# Reading a nanobody interface on an RNA 2',3'-cyclic phosphodiesterase

The target is an RNA 2',3'-cyclic phosphodiesterase from Burkholderiales, and the binder is a 113-residue nanobody. Structures and outcomes alike are computed: each verdict reflects how a model scored the predicted interface, not a binding measurement.

Target: MQTESSDGTSPARLFVGLWPDETVRDALFACAERWTWPPGARRVPRNKLHLTLFFLGAVPRERVAALEQGLALPAADGFELQLQRAEVWPNEVAVLRPLAVPPGLQLLHERLHGALAELGIAPSRERWLPHLTLARRARWAVPCDARPPIRWAVRGHALIESTPSSAYRVLREYR

Starting nanobody: EVQLVESGGGVVQPGGSLRLSCVASRIIFSKSLMAWYRQTPGNQRDWLATITSKGRTFYADSVKGRFTVSRDNAKNTVYLQMNSLRPEDTALYYCRDLTGDYWGQGTLVTVSS

Predicted starting complex, target first:
């Protein structure tokens, strides 16, 4: 185990994602209540529900300000995301997926990819499948599609820190 | 008005090469994030390659190793060098300014014997 150095800071564990408002969180939580969950499933708490765009991993704290500035993108119209398809993936993660990837979400993802590359963060390999995780360790969950689809008016992305206490802290919301 | 004009398309035999050009006007090209896409009839446009303002590049798996994107900021031009062309590369090819969200008109590439 490594103790903190003389500068006293540990790296920030960061990701970039879509951060739902309270109305969307209520709808997501209600949808999750209609699934059948096995013993041992670990549901994502309401206040941690999100759609990840990019994991950034451990980032030195001295780099966080530059990263925060570099993730500011040109203005763009908002878009609607409609989450409906319920799936349990081979890694035992229970998810909701959109019916279709809106053009605005594709543009946002591509712009973020370029911005991260400019900041020296390796680009994602690919096959990004937009999804919102409802639970982990959910191998034998019985999925239930969102009916009607959960409509999420997306106005921008956010930079989020996963703290050591497992809380998520929004460092900045971008519009 | 912003214009992105692709050129360099044409008919080529399998295994051949083409270089596409896209000339941009009325954008700050030196700060733009530029990309290439292609489209076959009845399908959505597929992303192929992106080049950042500082020249970093990344590619879709389907073209990695065969296609190379580059830019010449003095000429406001982004290029797509396409090598080892296959019949499935037949498509309308578009450039896009991702920063400003502008599309070009497209240039047709046909790969056939």
């Amino acid at each position: 185990m490594q103790t903190e150095s003389s500068d006293g800071t540990s790296p920030a564990r960061l990701f970039v994602g879509l951060w739902p408002d309270e109305t969307v969180r209520d709808a997501l939580f209600a949808c999750a209540e209609r699934w059948t969950w096995p013993p041992g499933a670990r549901r994502v708490p309401r206040n941690k529900l999100h759609l990840t765009l990019f994991f950034l991993g451990a980032v030195p704290r001295e780099r966080v300000a530059a990263l925060e500035q570099g993730l500011a993108l040109p203005a763009a119209d908002g878009f609607e995301l409609q989450l409906q398809r319920a799936e349990v993936w081979p890694n035992e993660v229970a998810v909701l997926r959109p019916l279709a990837v809106p053009p605005g979400l594709q543009l946002l993802h591509e712009r973020l990819h370029g911005a991260l590359a400019e900041l020296g963060i390796a680009p994602s390999r690919e096959r990004w499948l937009p999804h919102l995780t409802l639970a982990r360790r959910a191998r034998w969950a019985v999925p239930c599609d969102a009916r009607p689809p959960i409509r999420w008016a997306v106005r921008g992305h956010a930079l989020i820190e996963s703290t050591p206490s497992s809380a998520y802290r929004v460092l900045r919301e971008y519009r | 008005e912003v214009q992105l004009v692709e050129s360099g398309g044409g008919v080529v035999q399998p295994g051949g090469s083409l270089r596409l050009s896209c000339v941009a006007s009325r954008i700050i090209f030196s700060k733009s994030l530029m990309a290439w896409y292609r489209q076959t009839p009845g399908n959505q446009r597929d992303w192929l390659a992106t080049i950042t303002s500082k020249g970093r590049t990344f590619y879709a798996d389907s073209v990695k190793g065969r296609f190379t994107v580059s830019r010449d900021n003095a000429k406001n031009t982004v290029y797509l060098q396409m090598n080892s062309l296959r019949p499935e590369d037949t498509a309308l090819y578009y450039c896009r300014d991702l920063t400003g969200d502008y599309w070009g008109q497209g240039t047709l590439v046909t790969v056939s014997s």

Residues are numbered sequentially along each chain, so the nanobody numbers do not follow an antibody scheme.

## The site and the starting contacts

The nanobody sat on a helical stretch of the target, from Leu107 to Glu118, and the loop after it, from Gly120 to Leu129. Its CDR2 lay along Gly114, Ala117 and Glu118. Phe58, at the end of that loop, packed on His113 and Gly114. In CDR3, Arg96 formed a salt bridge with the target's Glu110, while Leu98 packed on the same residue. In CDR1, Leu33 rested on Gly114.

Each trial below is compared with the parent, meaning the best design up to that point. The first parent was the starting nanobody.

## Around Gly114: CDR1, CDR3 and position 58

Trial 1 combined Leu33Gln in CDR1 with Leu98Trp in CDR3. Judged against the parent, the pair was predicted to confer greatly diminished binding to the target, so the parent stayed. Leu33 had packed on Gly114, and Leu98 on Glu110, with a backbone hydrogen bond to Arg111. The model could not place either new side chain reliably. Perhaps a polar glutamine and a much bulkier tryptophan suited these leucine-sized contacts poorly, but the trial cannot separate them.

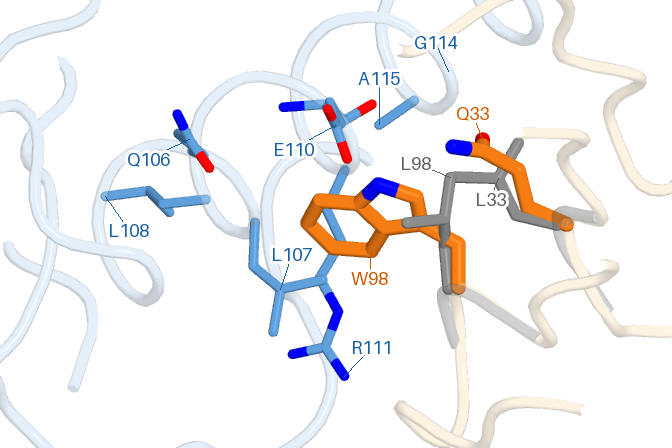
Leu33Gln and Leu98Trp, with the old side chains in gray, the new ones in orange and target residues including Glu110, Arg111 and Gly114 in blue; the variant is laid onto the earlier pose. Throughout, dashed lines are the polar contacts of just the one model drawn; some don't hold up in repeat predictions, and the text doesn't count them.

Trial 2 combined Ile28Asp in CDR1 with Phe58Tyr in CDR2. Against the parent, these substitutions were predicted to leave the nanobody a far poorer binder, and they were dropped. Ile28 had made no steady contact with the target, whereas Phe58 had packed on His113 and Gly114. Neither replacement had a dependable position in the model. Tyrosine brings a polar hydroxyl to a packing contact, which may have been unwelcome, though the new aspartate could also have contributed.

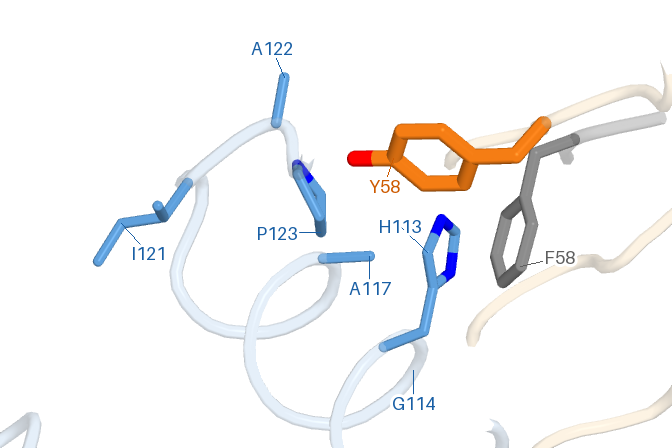
Phe58Tyr, shown with the target's His113, Gly114 and Ala117.

## The two glutamates: Glu118 and Glu110

Trial 3 combined Ser53His in CDR2 with Arg96Tyr in CDR3. Should both be made, the model expected recognition of the target to deteriorate, by a plain margin; the parent was kept. Ser53 had used its backbone to hydrogen-bond Glu118, and Arg96 had bridged Glu110. No trustworthy contacts were predicted for the new residues. Tyrosine carries no positive charge to pair with Glu110, which is a likely part of the loss.

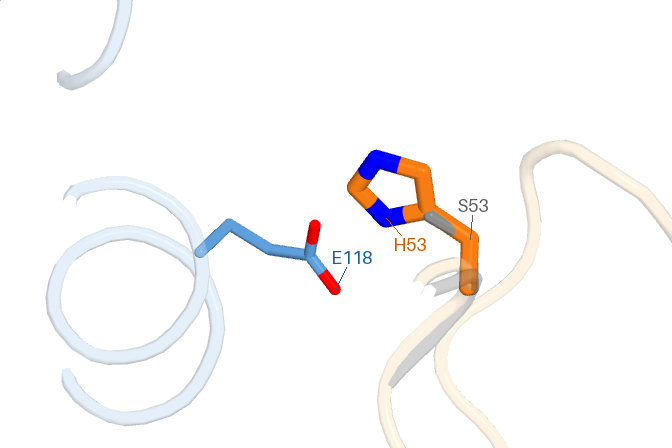
Ser53His beside the target's Glu118, with the variant laid onto the earlier pose.

Trial 4 combined Arg56Leu in CDR2 with Arg96Ala in CDR3. Judged against the parent, the double change was predicted to confer much diminished binding, and the parent stood. Arg56 had packed on Ala117, and its side chain had hydrogen-bonded that residue's backbone; Arg96 had held its salt bridge to Glu110. The replacements could not be positioned with confidence. Leucine cannot make the hydrogen bond and alanine cannot make the salt bridge, so either loss, or both, may have mattered.

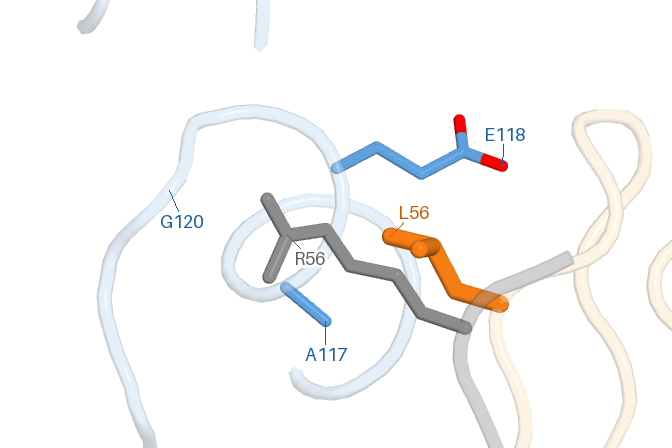
Arg56Leu, shown with the target's Ala117, Glu118 and Gly120.

Trial 5 combined Leu33Tyr in CDR1 with Phe58Tyr in CDR2. Against the parent, the pair was predicted to leave a far poorer binder and was not carried forward. Both original residues had packed on Gly114, with Phe58 also reaching His113. The model gave no reliable placement for the two tyrosines. Phe58Tyr had now appeared in two losing pairs, which fits the idea that a hydroxyl is unwelcome here, but neither pair tested it alone.

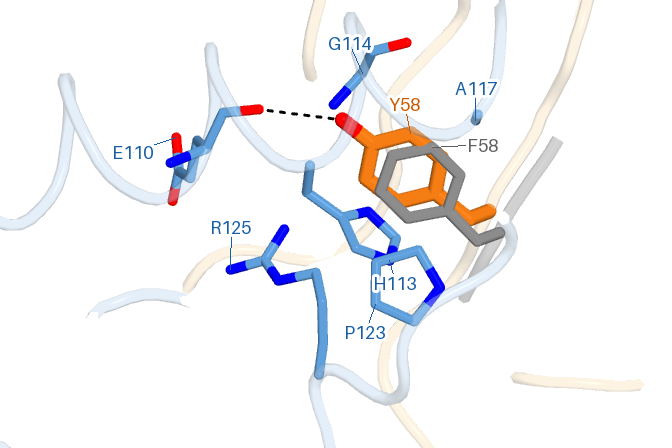
Phe58Tyr, shown with the target's His113, Gly114 and Ala117.

Trial 6 combined Thr52Ser in CDR2 with Arg96Gly in CDR3. Should these substitutions be made, recognition of the target was predicted to deteriorate sharply, and the parent remained. Thr52 had packed on Gly114 and Glu118, and its side chain had hydrogen-bonded Glu118; Arg96 had bridged Glu110. Neither new residue could be located securely. Serine keeps a hydroxyl, so the more obvious loss was the charge at position 96, though serine's missing methyl may have cost some packing.

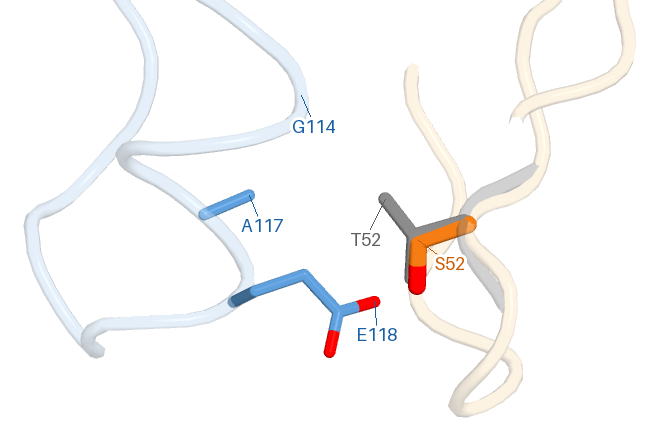
Thr52Ser near the target's Gly114, Ala117 and Glu118, with the variant laid onto the earlier pose.

## CDR2 along His113 and Ala117

Trial 7 combined Ser53Arg with Phe58Trp, both in CDR2. Judged against the parent, the pair was predicted to confer improved binding to the target, by a plain margin, and became the new parent. Trp58 kept the packing on His113 and Gly114, extended it to Ala117, and added a hydrogen bond to His113. Arg53 made only marginal contact with Glu118, where Ser53 had offered a backbone hydrogen bond, and Arg56 no longer packed on Ala117. The larger aromatic surface of tryptophan is the likelier source of the gain, though the two changes were not tested apart.

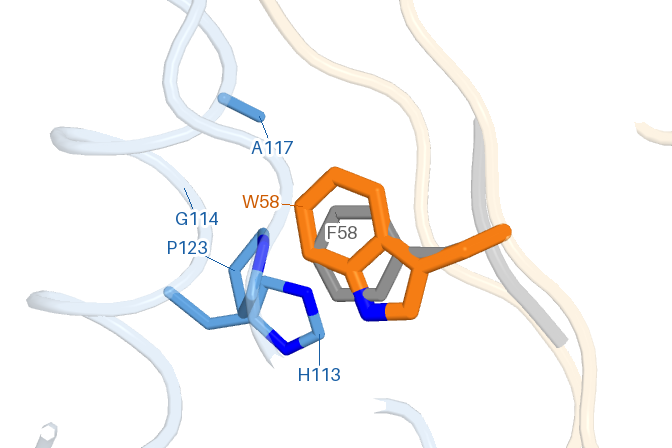
Phe58Trp against the target's His113, Gly114 and Ala117.

Trial 8 combined Trp58Ser in CDR2 with Thr99Arg in CDR3. Against the parent, the pair was predicted to leave a far poorer binder, so it was set aside. Here the model did settle on a pose. Ser58 kept only a slight touch on His113 in place of tryptophan's broad packing. Arg99 retained the backbone hydrogen bond to Arg111 and added packing on Pro74, while Tyr37 regained contact with Glu110 and Arg53 gained a backbone hydrogen bond to Glu118. Those additions evidently did not offset the loss, which probably owed much to serine's small size.

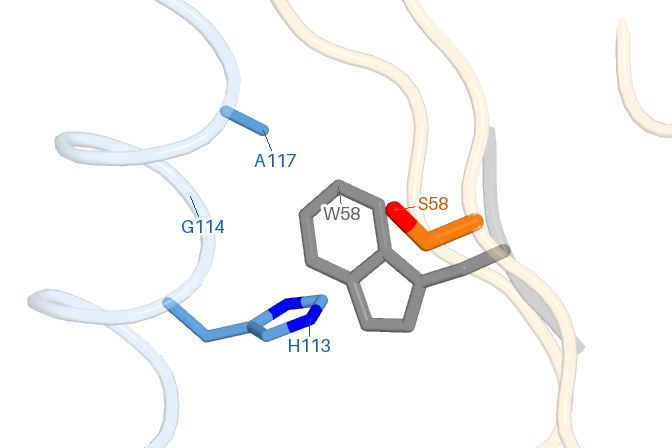
Trp58Ser, shown with the target's His113, Gly114 and Ala117.

Trial 9 combined Arg56Gly with Trp58Tyr, both in CDR2. Should the two be made, the model expected recognition of the target to deteriorate severely; the parent was retained. Arg56 had hydrogen-bonded the backbone of Ala117 through its side chain, and Trp58 had packed across His113, Gly114 and Ala117. The new residues had no dependable placement. Glycine has no side chain to make that bond, and tyrosine is smaller than tryptophan, so both changes plausibly hurt.

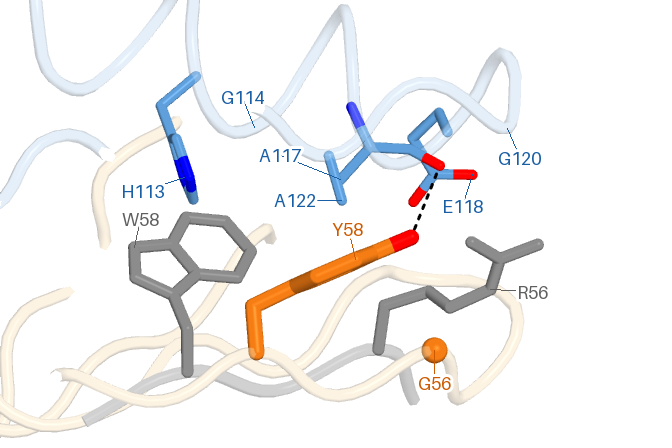
Arg56Gly and Trp58Tyr, shown with target residues including His113, Ala117 and Gly120.

## Position 33 and the tip of CDR3

Trial 10 combined Leu33Val in CDR1 with Asp101Pro in CDR3. Judged against the parent, the pair was predicted to confer improved binding to the target, again by a plain margin, and was carried forward. The whole pose shifted. Val33 packed on Glu118 instead of Gly114, and Pro101 made only slight contact with Leu107, where Asp101 had packed. In the framework, Asp46 formed a salt bridge with the target's Arg127, and Trp47 packed on His113. Thr52 lost its hydrogen bond to Glu118, and Lys54 lost its contacts there. The framework contacts may account for the gain, but which substitution prompted the shift is unknown.

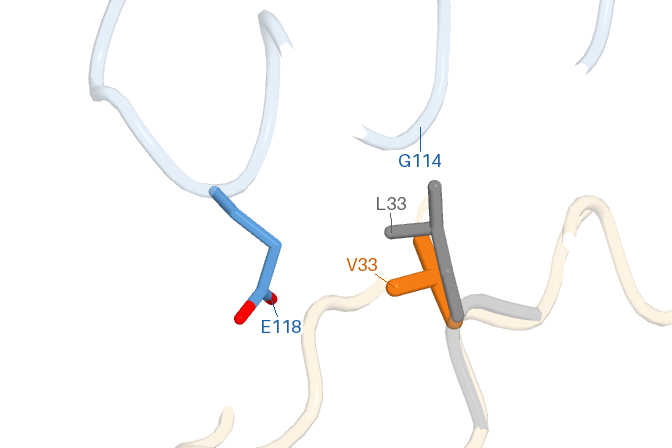
Leu33Val near the target's Gly114 and Glu118, with the old binder laid onto the new pose.

Trial 11 combined Thr50His in CDR2 with Pro101Arg in CDR3. Against the parent, these changes were predicted to leave a far poorer binder, and the parent stood. In the shifted pose, Thr50 had hydrogen-bonded His113, and Pro101 had lightly touched Leu107. Neither substitute was placed convincingly. Histidine is much bulkier than threonine, and arginine puts a charge near a greasy leucine; either could have disturbed the fit.

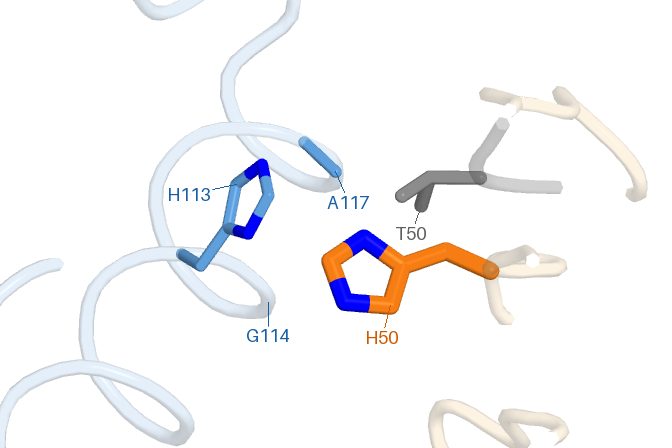
Thr50His, shown with the target's His113, Gly114 and Ala117.

## The centre of CDR2

Trial 12 combined Thr52Asp in CDR2 with Thr99Glu in CDR3. Should both be made, recognition of the target was predicted to deteriorate greatly, and nothing was carried forward. Thr52 had packed on Ala117 and Glu118, while Thr99 had only grazed Arg111. The model offered no firm contacts for the two acids. An aspartate beside Glu118 would probably meet repulsion between like charges.

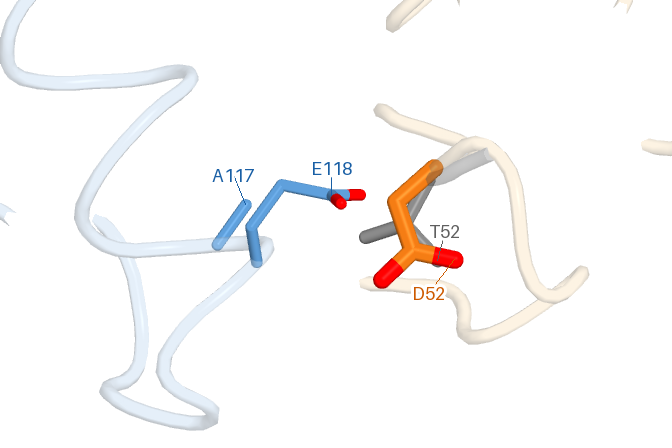
Thr52Asp beside the target's Ala117 and Glu118, with the variant laid onto the earlier pose.

Trial 13 combined Thr50Ala with Trp58Tyr, both in CDR2. Judged against the parent, the pair was predicted to confer far weaker binding, so the parent was kept. Thr50 had hydrogen-bonded His113. Trp58 had come to pack from Ala117 through Pro123, with its side chain also hydrogen-bonding the backbone of Ala117. Neither replacement had a clear position. Alanine cannot supply the threonine's hydrogen bond, and tyrosine offers less surface than tryptophan.

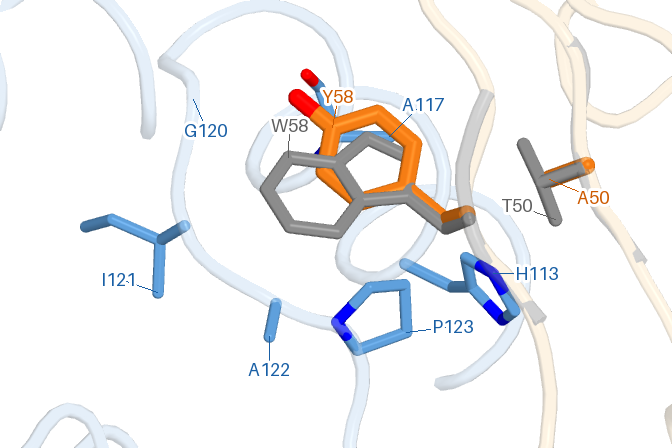
Thr50Ala and Trp58Tyr near target residues including His113, Ala117 and Pro123, with the variant laid onto the earlier pose.

## Leu98 and its neighbours

Trial 14 combined Arg56Leu in CDR2 with Leu98Pro in CDR3. Against the parent, the pair was predicted to leave a far poorer binder and was discarded. Arg56 had packed on Gly120, and Leu98 on Glu110, His113 and Gly114. The new side chains could not be placed reliably. Proline's rigid ring may have upset the loop that carried Leu98 into its contacts.

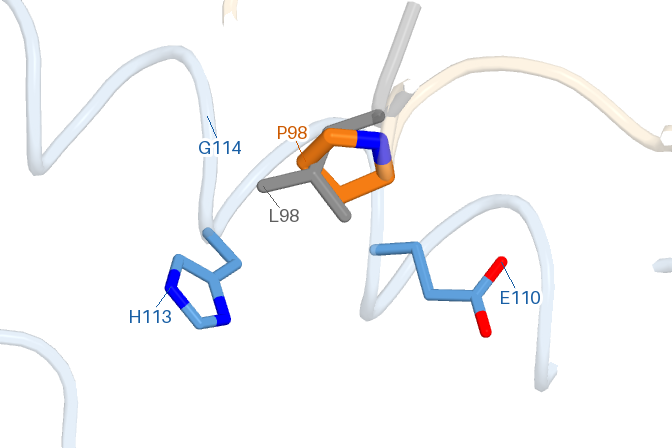
Leu98Pro near the target's Glu110, His113 and Gly114, with the variant laid onto the earlier pose.

Trial 15 combined Arg53His in CDR2 with Leu98Ser in CDR3. Should these be made, the model expected recognition of the target to deteriorate markedly; the parent remained. Arg53 had formed a salt bridge with Glu118, along with packing and a backbone hydrogen bond, and Leu98 had kept its three packing partners. No sure contacts were predicted for either replacement. Serine is small and polar, a poor substitute for leucine's packing, and histidine is a less dependable positive charge than arginine.

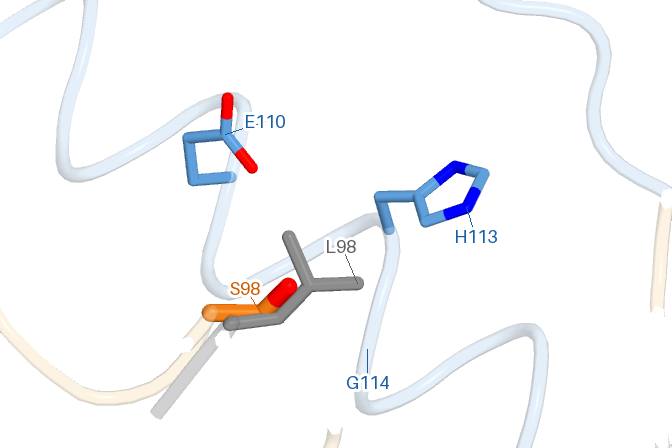
Leu98Ser, shown with the target's Glu110, His113 and Gly114.

Trial 16 combined Val33Met in CDR1 with Leu98Phe in CDR3. Judged against the parent, the pair was predicted to confer much diminished binding, and the parent stayed in place. Val33 had packed on Glu118, and Leu98 on Glu110, His113 and Gly114. Neither new residue was confidently positioned. Both are hydrophobic but larger than what they replaced, so crowding is a reasonable guess.

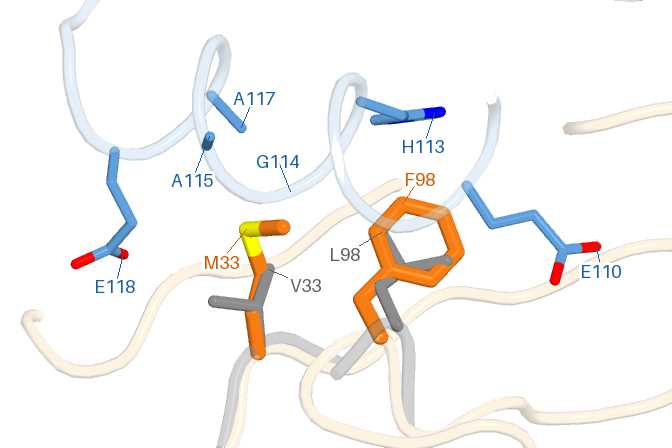
Val33Met and Leu98Phe near target residues including Glu110, Gly114 and Glu118, with the variant laid onto the earlier pose.

## The complete interface

The overall best was the design from trial 10, which carries Leu33Val, Ser53Arg, Phe58Trp and Asp101Pro. It was predicted to be a far better binder than the starting nanobody.

Final design: EVQLVESGGGVVQPGGSLRLSCVASRIIFSKSVMAWYRQTPGNQRDWLATITRKGRTWYADSVKGRFTVSRDNAKNTVYLQMNSLRPEDTALYYCRDLTGPYWGQGTLVTVSS

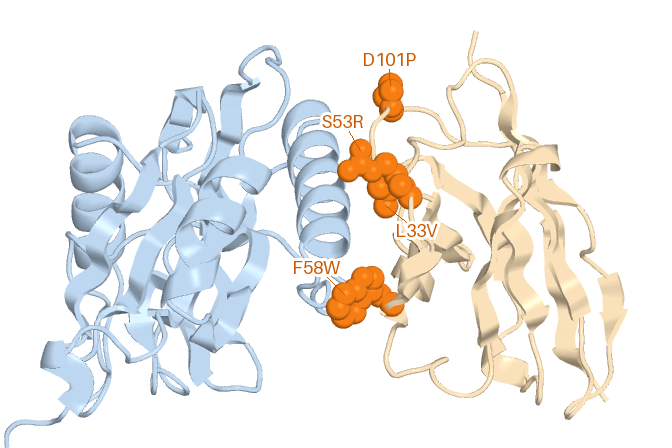
The whole final complex, with the target in pale blue, the binder in pale orange and the side chains that differ from the start as orange spheres.

## What this target wants from a binder

The predictions favor a large aromatic at binder position 58, above all tryptophan, which spans the target's Ala117 to Pro123 in the final pose. Tyrosine there appeared in four losing pairs and serine in one. Position 98 favors leucine, packed on Glu110, His113 and Gly114; tryptophan, phenylalanine, proline and serine all came with losses. Position 33 appears to favor compact, hydrophobic valine over glutamine, tyrosine or methionine.

Charge matters around the two glutamates. Arginine at position 96 pairs with Glu110, and every pair that removed it scored worse. Arginine at position 53 pairs with Glu118 in the final pose, whereas histidine there featured in two losing pairs. Threonine at positions 50 and 52 and arginine at position 56 are also worth keeping, and an acid facing Glu118 is best avoided. At the tip of CDR3, proline at position 101 came with a gain and arginine with a loss. In the framework, Asp46 and Trp47 add contacts with Arg127, His113 and the nearby loop.

These lessons keep one shared doubt: every trial changed two residues at once, so no single substitution was ever proved responsible. The steadiest guidance comes from positions 58, 96 and 98, where several different pairs pointed the same way.